Q: The target is a putative gamma-glutamylcyclotransferase, with this sequence: MTHLFTYGSLMFEDVWNRLVKGNYLSQKATLNGYARRSVKEDEYPVIFQADELVEGVVYYDINEEDMVILDTFEGEYYERKEVELLVKDELIRACVYVLKEKHFDIIDPKPWSEALFATEGIKRFLANYKGFA

The starting antibody Fv, its heavy chain (HC) and light chain (LC) each numbered sequentially, is: VH: DVQLQESGPSLVKPSQTLSLTCSVTGDSITRPYWSWIRKFPGNRLEYMGYVSKRGKAHYNPSLKSRISITRDTSKNQYYLDLNSVTTEDTATYYCANGASSYWGQGTLVTVSA VL: DIVLTQSPATLSVTPGNSVSLSCRASQSIYSFFHWYQQKSHESPRLLIKYTRLRDSGIPSRFSGSGSGTDFTLSINSVETEDFGMYFCQQSYDDSGTFGGGTKLEIK

Co-folded model of the target and the binder:
């Protein structure tokens, strides 16, 4: 059972529910020590270590079957790391998908906008989504 | 190992188009980003631009009106075209991968009447 | 326009001593900052990427620090193979600006 911090497309039910089979509780959470940026010519973001904050959503107690699905969805560009999150003033341990250093050339330095993704980017993301099967 | 090699003319006349090829071995041009950089006499480097994994180009604004970067995935090559050159475009031209970990050896292009 | 100003222009050092090279950006570029070495008749070589990360195969005597507008390359115990030009670069925008360079030479 693993808690997972999400910060991009996985925060949205239209994406999350297409991937995982289980139902999981979720809360807003803050990850310190990371920066979130867009991917060049794509709709989704990445995070990497930096002196910044990332606001996102933690999903609780994800089973191993769904973690395999999520690892497959994230693919070769990401690694899963353990982090501490701030949730309603409490520290909670979770995992997060972080961009591998060898792939940093895909980062767009401009911040990723959750609001723009929610209104327009998600449509393009889902239209181009190839899935994992 | 990834290797990059520039090729093209070493002499170009003013007002002509400078055209260079970068041949890539050891990696596919469809995955990472691929760039052109030049070094002027006097040790000044200038980033020129790159072509993305989707084949779109991004240019240094100072060159945007004259530069074109394209690729041919079947040949595993990407290209630089610089239009309307002047003697101020005399430089050593390098190709490099997007992470800048791998560079070609560079090719000197002289613009002279 | 983002301008990178390197200092000093020339740095003379006896092998075995340590040095620091400075690069200042005209505006915040966060961590999108890189250091390169170029020796005579060679292509540039990436040393440090994203302020602090050594590229593969770069000796541990090279380290990077800074953030925002002020960046430093440190070379502990300079070796004779380290002499040459050092350039900083920002990748925050499409201009990809390089600094004017610092020449590291033997004292």
């Amino acid at each position: 059972m693993t808690h997972l911090f999400t910060y991009g497309s996985l925060m949205f039910e239209d994406v999350w529910n297409r991937l995982v089979k289980g139902n999981y509780l979720s809360q807003k959470a803050t990850l310190n020590g990371y920066a979130r940026r867009s991917v060049k010519e794509d709709e989704y973001p990445v995070i990497f270590q930096a002196d910044e904050l990332v606001e996102g959503v933690v999903y609780y107690d994800i089973n191993e079957e769904d973690m395999v699905i999520l690892d497959t969805f994230e693919g070769e560009y990401y690694e899963r790391k353990e982090v501490e999150l701030l949730v309603k003033d409490e520290l909670i341990r979770a995992c997060v998908y972080v961009l591998k250093e060898k792939h940093f050339d895909i980062i767009d330095p401009k911040p990723w906008s959750e609001a723009l993704f929610a209104t327009e980017g998600i449509k393009r993301f889902l239209a181009n989504y190839k899935g994992f099967a | 190992d990834v290797q990059l090699q520039e090729s093209g003319p070493s002499l170009v006349k003013p007002s002509q188009t400078l055209s260079l090829t970068c041949s890539v071995t050891g990696d596919s041009i469809t995955r990472p980003y691929w760039s052109w950089i030049r070094k002027f006499p006097g040790n000044r480097l200038e980033y020129m631009g790159y072509v993305s994994k989707r084949g779109k180009a991004h240019y240094n604004p100072s060159l945007k009106s004259r530069i074109s970067i394209t690729r041919d995935t079947s040949k595993n090559q990407y290209y630089l075209d610089l239009n309307s050159v002047t003697t101020e475009d005399t430089a050593t031209y390098y190709c490099a991968n997007g992470a800048s970990s791998y560079w070609g050896q560079g090719t000197l292009v002289t613009v002279s009447a | 326009d983002i301008v990178l100003t390197q200092s000093p222009a020339t740095l003379s050092v006896t092998p075995g001593n340590s040095v620091s090279l400075s690069c200042r950006a005209s505006q915040s570029i966060y961590s999108f900052f890189h250091w390169y070495q170029q020796k005579s008749h060679e292509s540039p070589r990436l040393l440090i990427k994203y302020t602090r990360l050594r590229d593969s195969g770069i000796p541990s005597r090279f380290s990077g620090s800074g953030s925002g507008t002020d960046f430093t390359l440190s070379i502990n115990s300079v070796e004779t193979e380290d002499f040459g030009m050092y350039f900083c670069q920002q990748s925050y925008d499409d201009s990809g600006t390089f600094g004017g360079g610092t020449k590291l030479e033997i004292k």

A: Nothing here is measured in a lab: the structures are computed, and each effect is judged from a model's assessment of the interface.

Q: What does LC Tyr92→Phe, in CDR-L3, do?

A: It is expected to reduce affinity. Tyr92 rests against target Pro109, whereas the Phe variant cannot be placed reliably on the target. Only a hydroxyl is removed, so that group may matter, though the contacts don't show why. The starting sequence remains the working design.

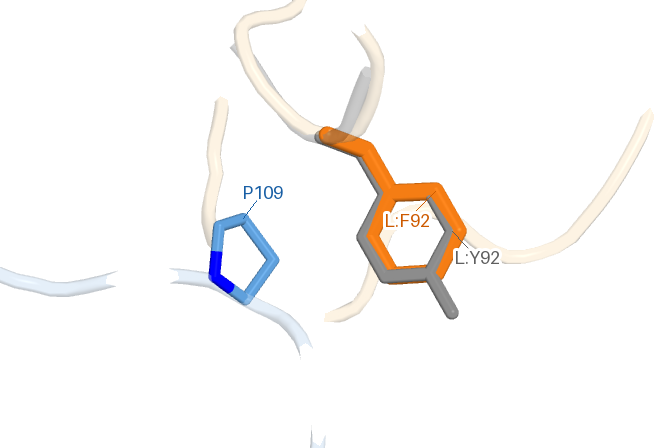
LC Tyr92→Phe beside target Pro109, with the old side chain gray, the new one orange and the target blue. Each close-up shows one of several predicted models, with close polar atoms joined by dashes; the discussion ignores those that don't recur across predictions.

Q: What about HC Pro32→Arg in CDR-H1 with LC Leu53→Ile in CDR-L2?

A: The pair is expected to enhance affinity, and both edits enter the working design. Pro32 only grazes target Asp105, and Arg32 lightly brushes Asp105 and Lys102. Ile53 lies against target Glu101 and Phe104, as leucine does. Elsewhere, HC Lys53 gains a hydrogen bond to target Tyr77, and LC Phe32 reaches target Phe48. The benefit may come from a subtle resettling of the interface, but neither edit can be credited alone.

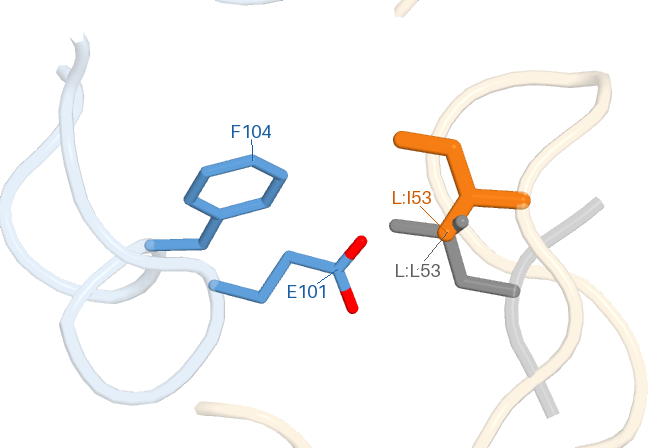
LC Leu53→Ile with target Glu101 and Phe104.

Q: And LC Tyr50→Arg, in CDR-L2?

A: Predicted affinity falls sharply, so Tyr50 stays. Its ring lies against target Phe104 and Ile107, and it hydrogen-bonds to the Phe104 backbone. With arginine, the model finds no dependable binding arrangement. A flexible, charged side chain is probably a poor substitute for a flat ring on this hydrophobic patch.

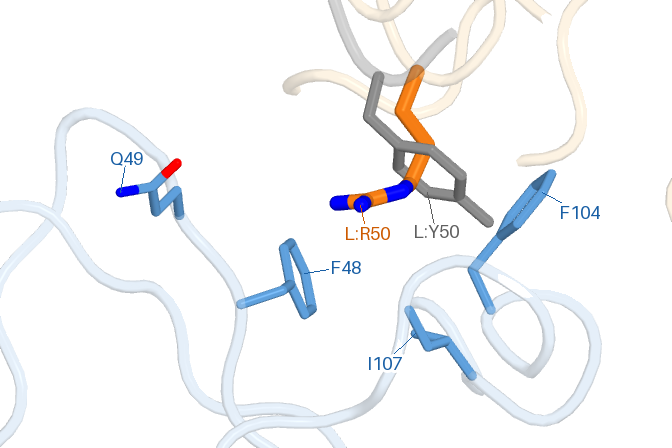
LC Tyr50→Arg with target Phe48, Gln49, Phe104 and Ile107.

Q: How does HC Ala99→His in CDR-H3 fare alongside LC Ile53→Lys?

A: Expected affinity is about the same, and neither edit is kept. Ala99 hardly reaches target Asp105, while His99 settles against target Phe104. Lys53 forms a salt bridge with target Glu101 but gives up isoleucine's contact with Phe104. The gains and losses may offset each other.

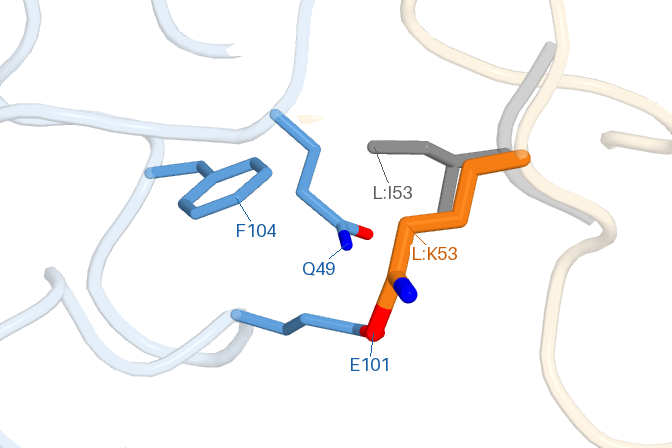
LC Ile53→Lys with target Gln49, Glu101 and Phe104.

Q: What happens with HC Arg54→Met in CDR-H2 and LC Ser31→Arg in CDR-L1?

A: This variant is expected to reduce affinity and is set aside. Met54 still leans on target Glu41, and its backbone hydrogen-bonds to that residue, but arginine's salt bridge to target Asp42 is gone. LC Arg31 bridges to target Glu101, where serine only skims target Phe48 and Ala50. HC Tyr33, Lys53 and Lys56 also lose contacts with target Ile106, Tyr77 and Glu41, respectively. Removing a positive charge from beside the acidic loop is a plausible cause, though the two edits aren't separated.

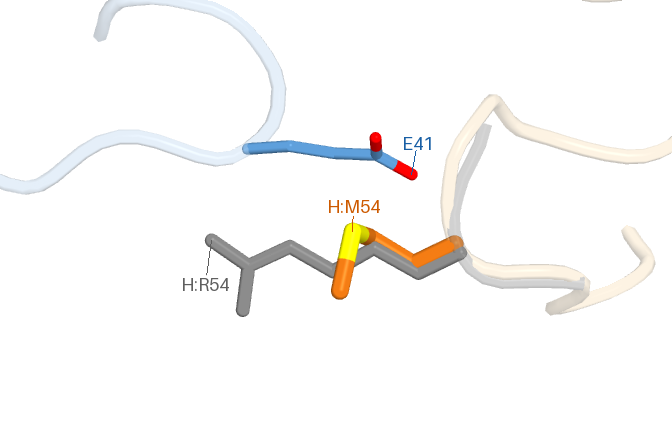
HC Arg54→Met near target Glu41, with the old binder laid onto the new pose.

Q: What is the effect of HC Ser52→Asp, in CDR-H2?

A: A large reduction in affinity is expected, and the working design keeps serine. Ser52 hydrogen-bonds to target Glu41, while the Asp variant has no trustworthy placement. Aspartate would replace a hydrogen-bond donor with a negative charge facing another, so repulsion is the likely explanation.

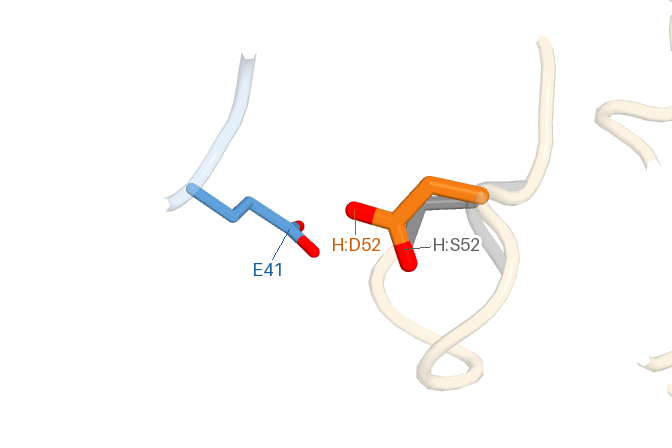
HC Ser52→Asp near target Glu41, with the variant laid onto the earlier design's pose.

Q: How about HC Tyr33→Glu in CDR-H1 with LC Phe32→Tyr in CDR-L1?

A: Together they are expected to reduce affinity greatly, so both are dropped. HC Tyr33 sits against target Lys40, Asp105 and Ile106, with a backbone hydrogen bond to Asp105. LC Phe32 nestles among target Arg37, Phe48, Ile107 and Pro109. The variant's position on the target is uncertain. Glutamate removes a ring and brings negative charge near Asp105, while tyrosine adds a hydroxyl to a well-packed site. Either could be responsible.

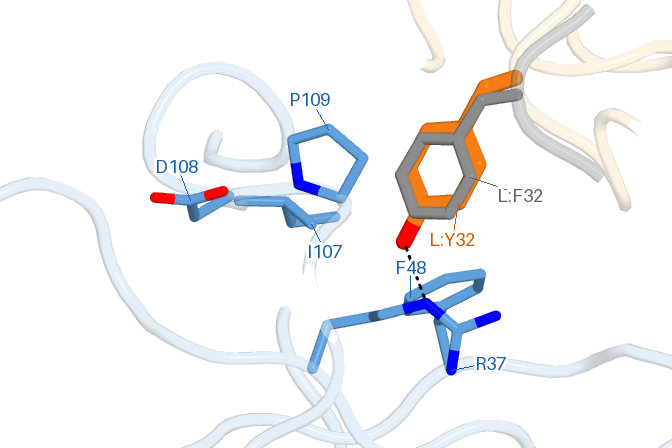
LC Phe32→Tyr with target Arg37, Phe48, Ile107, Asp108 and Pro109.

Q: What does LC Tyr30→Glu, in CDR-L1, do?

A: It is expected to enhance affinity, and it joins the working design. Tyr30 makes only glancing contact with target Arg37 and Glu52, whereas Glu30 forms a salt bridge with Arg37. Trading an underused ring for a complementary charge probably accounts for the gain. HC Arg32 also picks up a hydrogen bond to the backbone of target Lys102, and LC Phe32 reaches target Asp108, although HC Lys56 slips off target Glu41.

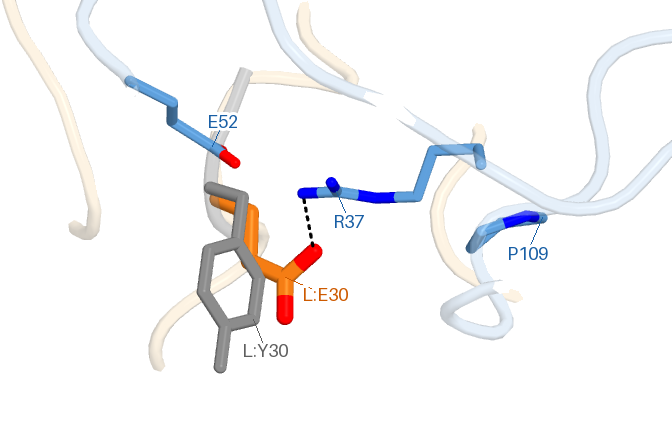
LC Tyr30→Glu with target Arg37, Glu52 and Pro109.

Q: And HC Tyr33→Phe with HC Lys56→Arg in CDR-H2?

A: Predicted affinity rises, and both edits are carried forward. Phe33 keeps tyrosine's packing on target Lys40 and Ile106, but not its contacts with Asp105. Arg56 lies against target Glu41, which lysine scarcely reaches. Among other shifts, HC His58 gains a hydrogen bond to Glu41, while HC Arg32 loses its bond to target Lys102. Closer engagement of the acidic loop may help, though the credit can't be divided. The hydroxyl at HC position 33 appears dispensable.

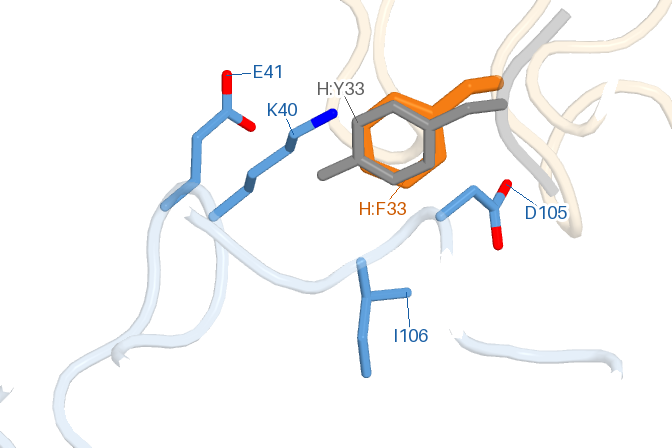
HC Tyr33→Phe with target Lys40, Glu41, Asp105 and Ile106.

Q: What comes of HC Arg31→Glu, in CDR-H1?

A: This edit is expected to enhance affinity and becomes part of the working design. Arg31 bridges to target Glu76 in the starting design, but by now only brushes Glu76 and Tyr77. Glu31 puts a like charge near Glu76, so the local contacts don't explain the gain. It may be indirect: HC Phe33 regains packing and a backbone hydrogen bond with target Asp105, and HC Tyr50 meets target Lys40. A few other contacts fade, including the bond from HC His58 to target Glu41.

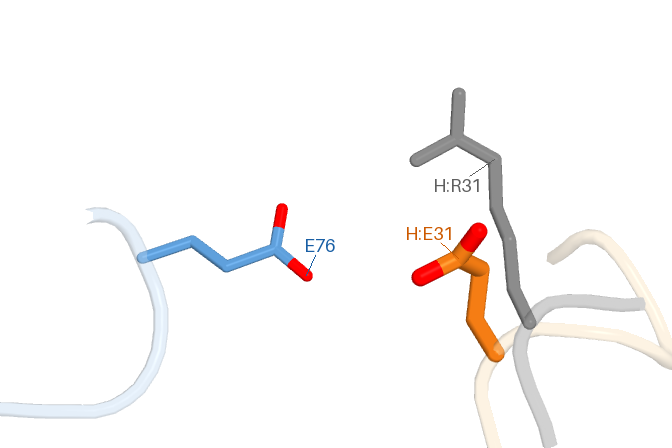
HC Arg31→Glu beside target Glu76.

Q: What about LC Asp93→Thr, in CDR-L3?

A: No real change in affinity is expected, and Asp93 stays. Neither side chain makes lasting contact with the target, which probably explains why removing the charge matters so little.

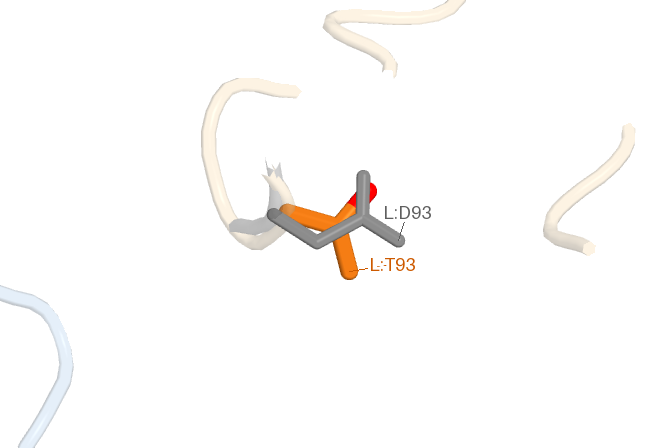
LC Asp93→Thr, with no target residue close enough to be drawn.

Q: And HC His58→Thr, in CDR-H2?

A: Predicted affinity holds steady, leaving the working design as it is. His58 no longer has a consistent partner on the target, and threonine finds none either. Its on-and-off hydrogen bond to target Glu41 seems inessential.

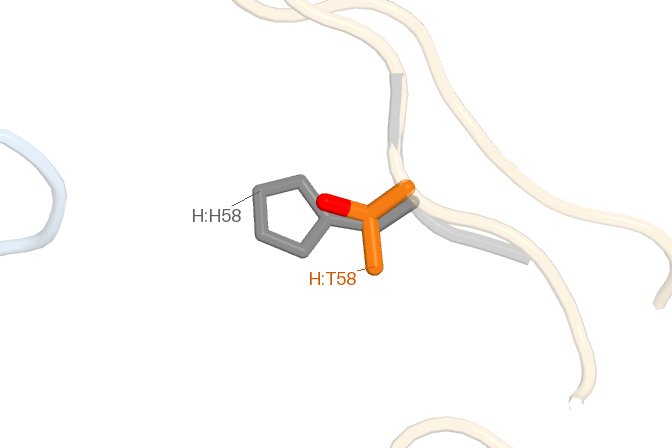
HC His58→Thr, with no target residue near enough to be shown.

Q: How does LC Tyr50→Phe fare?

A: It is expected to leave affinity essentially unchanged and is not adopted. Both rings lie against target Phe48, Phe104 and Ile107, and tyrosine's earlier hydrogen bond is already absent from the working design. Elsewhere, HC Arg56 gains a salt bridge to target Glu41, while HC Tyr50 loses touch with target Lys40. Set beside the arginine variant, this suggests that LC position 50 depends on the ring more than the hydroxyl.

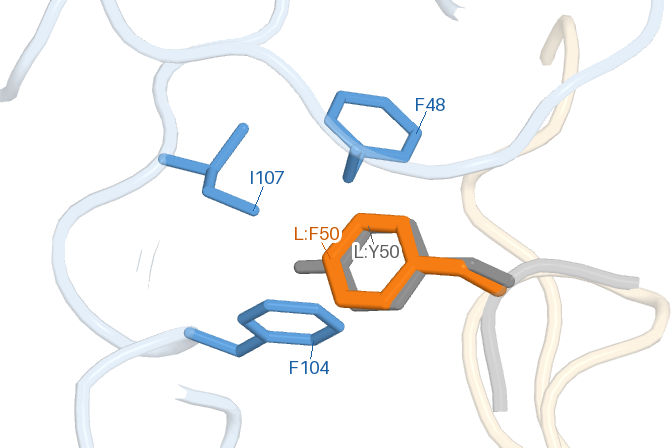
LC Tyr50→Phe with target Phe48, Phe104 and Ile107.

Q: What happens with HC Arg54→His and LC Ile53→His?

A: Affinity is expected to drop steeply, and neither edit is retained. HC Arg54 packs against target Glu41, hydrogen-bonds to its backbone and bridges to Asp42. His54 offers only a hydrogen bond to Glu41. LC His53 keeps isoleucine's packing on target Gln49 and Phe104, and adds hydrogen bonds to Glu101 and the Gln49 backbone. HC Phe33 also loses its backbone bond to target Asp105. Both variants that replace Arg54 lose the Asp42 bridge and fare worse, which points to the arginine, although each carries a second edit.

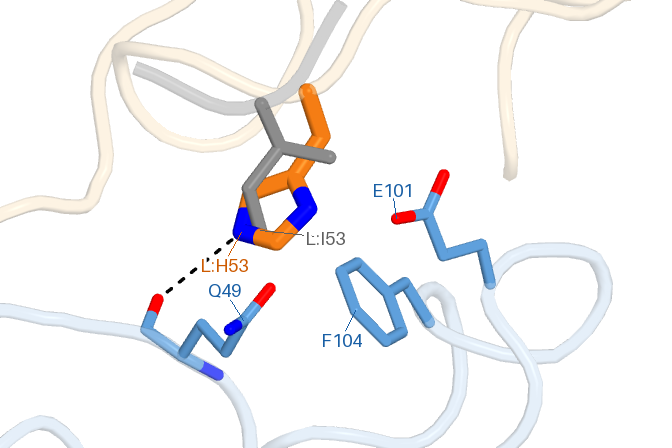
LC Ile53→His with target Gln49, Glu101 and Phe104.

Q: What about HC Gly98→His in CDR-H3 with LC Asp93→Thr?

A: The pair is expected to make little difference to affinity and is not taken up. Gly98 only skims target Asp105, whereas His98 rests against it, as neighboring HC Ala99 now does too. Thr93 again has no stable partner. Since that edit is neutral alone, the extra packing from histidine seems to add little.

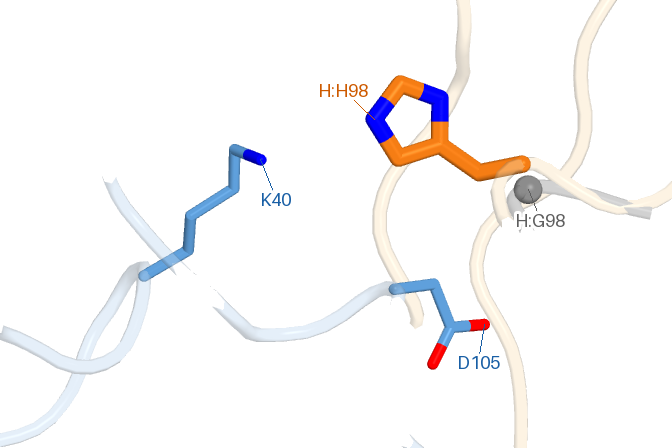
HC Gly98→His with target Lys40 and Asp105.

Q: Which design comes out best overall?

A: The working design carrying HC Arg31→Glu, Pro32→Arg, Tyr33→Phe and Lys56→Arg, with LC Tyr30→Glu and Leu53→Ile. It is expected to enhance affinity greatly over the start, and its interface is modelled with confidence.

Its sequence is: VH: DVQLQESGPSLVKPSQTLSLTCSVTGDSITERFWSWIRKFPGNRLEYMGYVSKRGRAHYNPSLKSRISITRDTSKNQYYLDLNSVTTEDTATYYCANGASSYWGQGTLVTVSA VL: DIVLTQSPATLSVTPGNSVSLSCRASQSIESFFHWYQQKSHESPRLLIKYTRIRDSGIPSRFSGSGSGTDFTLSINSVETEDFGMYFCQQSYDDSGTFGGGTKLEIK

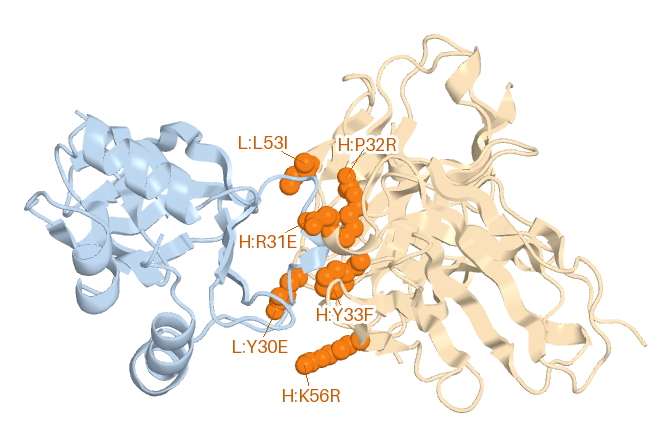
The whole final complex, with the target pale blue, the binder pale orange and the side chains that differ from the start as orange spheres.

Q: What does this target want from a binder?

A: The predictions favor aromatic rings on its hydrophobic surfaces: Tyr or Phe at LC 50 against target Phe48, Phe104 and Ile107, LC Phe32 beside target Ile107 and Pro109, LC Tyr92 on Pro109, and HC Phe33 against target Lys40, Asp105 and Ile106.

At the target's acidic Glu41 and Asp42 loop, they favor donors and positive charge: HC Ser52, Arg54 and probably Arg56. Target Arg37 is suited by glutamate at LC 30. HC Glu31 is also favored, for no clear local reason, while HC Arg32 and LC Ile53 are supported only as a pair. HC 58 and LC 93 tolerate threonine.

The predictions argue against an acid at HC 52, arginine at LC 50 and removing the hydroxyl from LC Tyr92. On the evidence of paired edits, they also discourage replacing HC Arg54, or combining HC Glu33 with LC Tyr32. Extra contacts from CDR-H3 or LC 53 bring no predicted gain in the combinations tried, so preserving the central rings and the grip on the acidic loop comes first.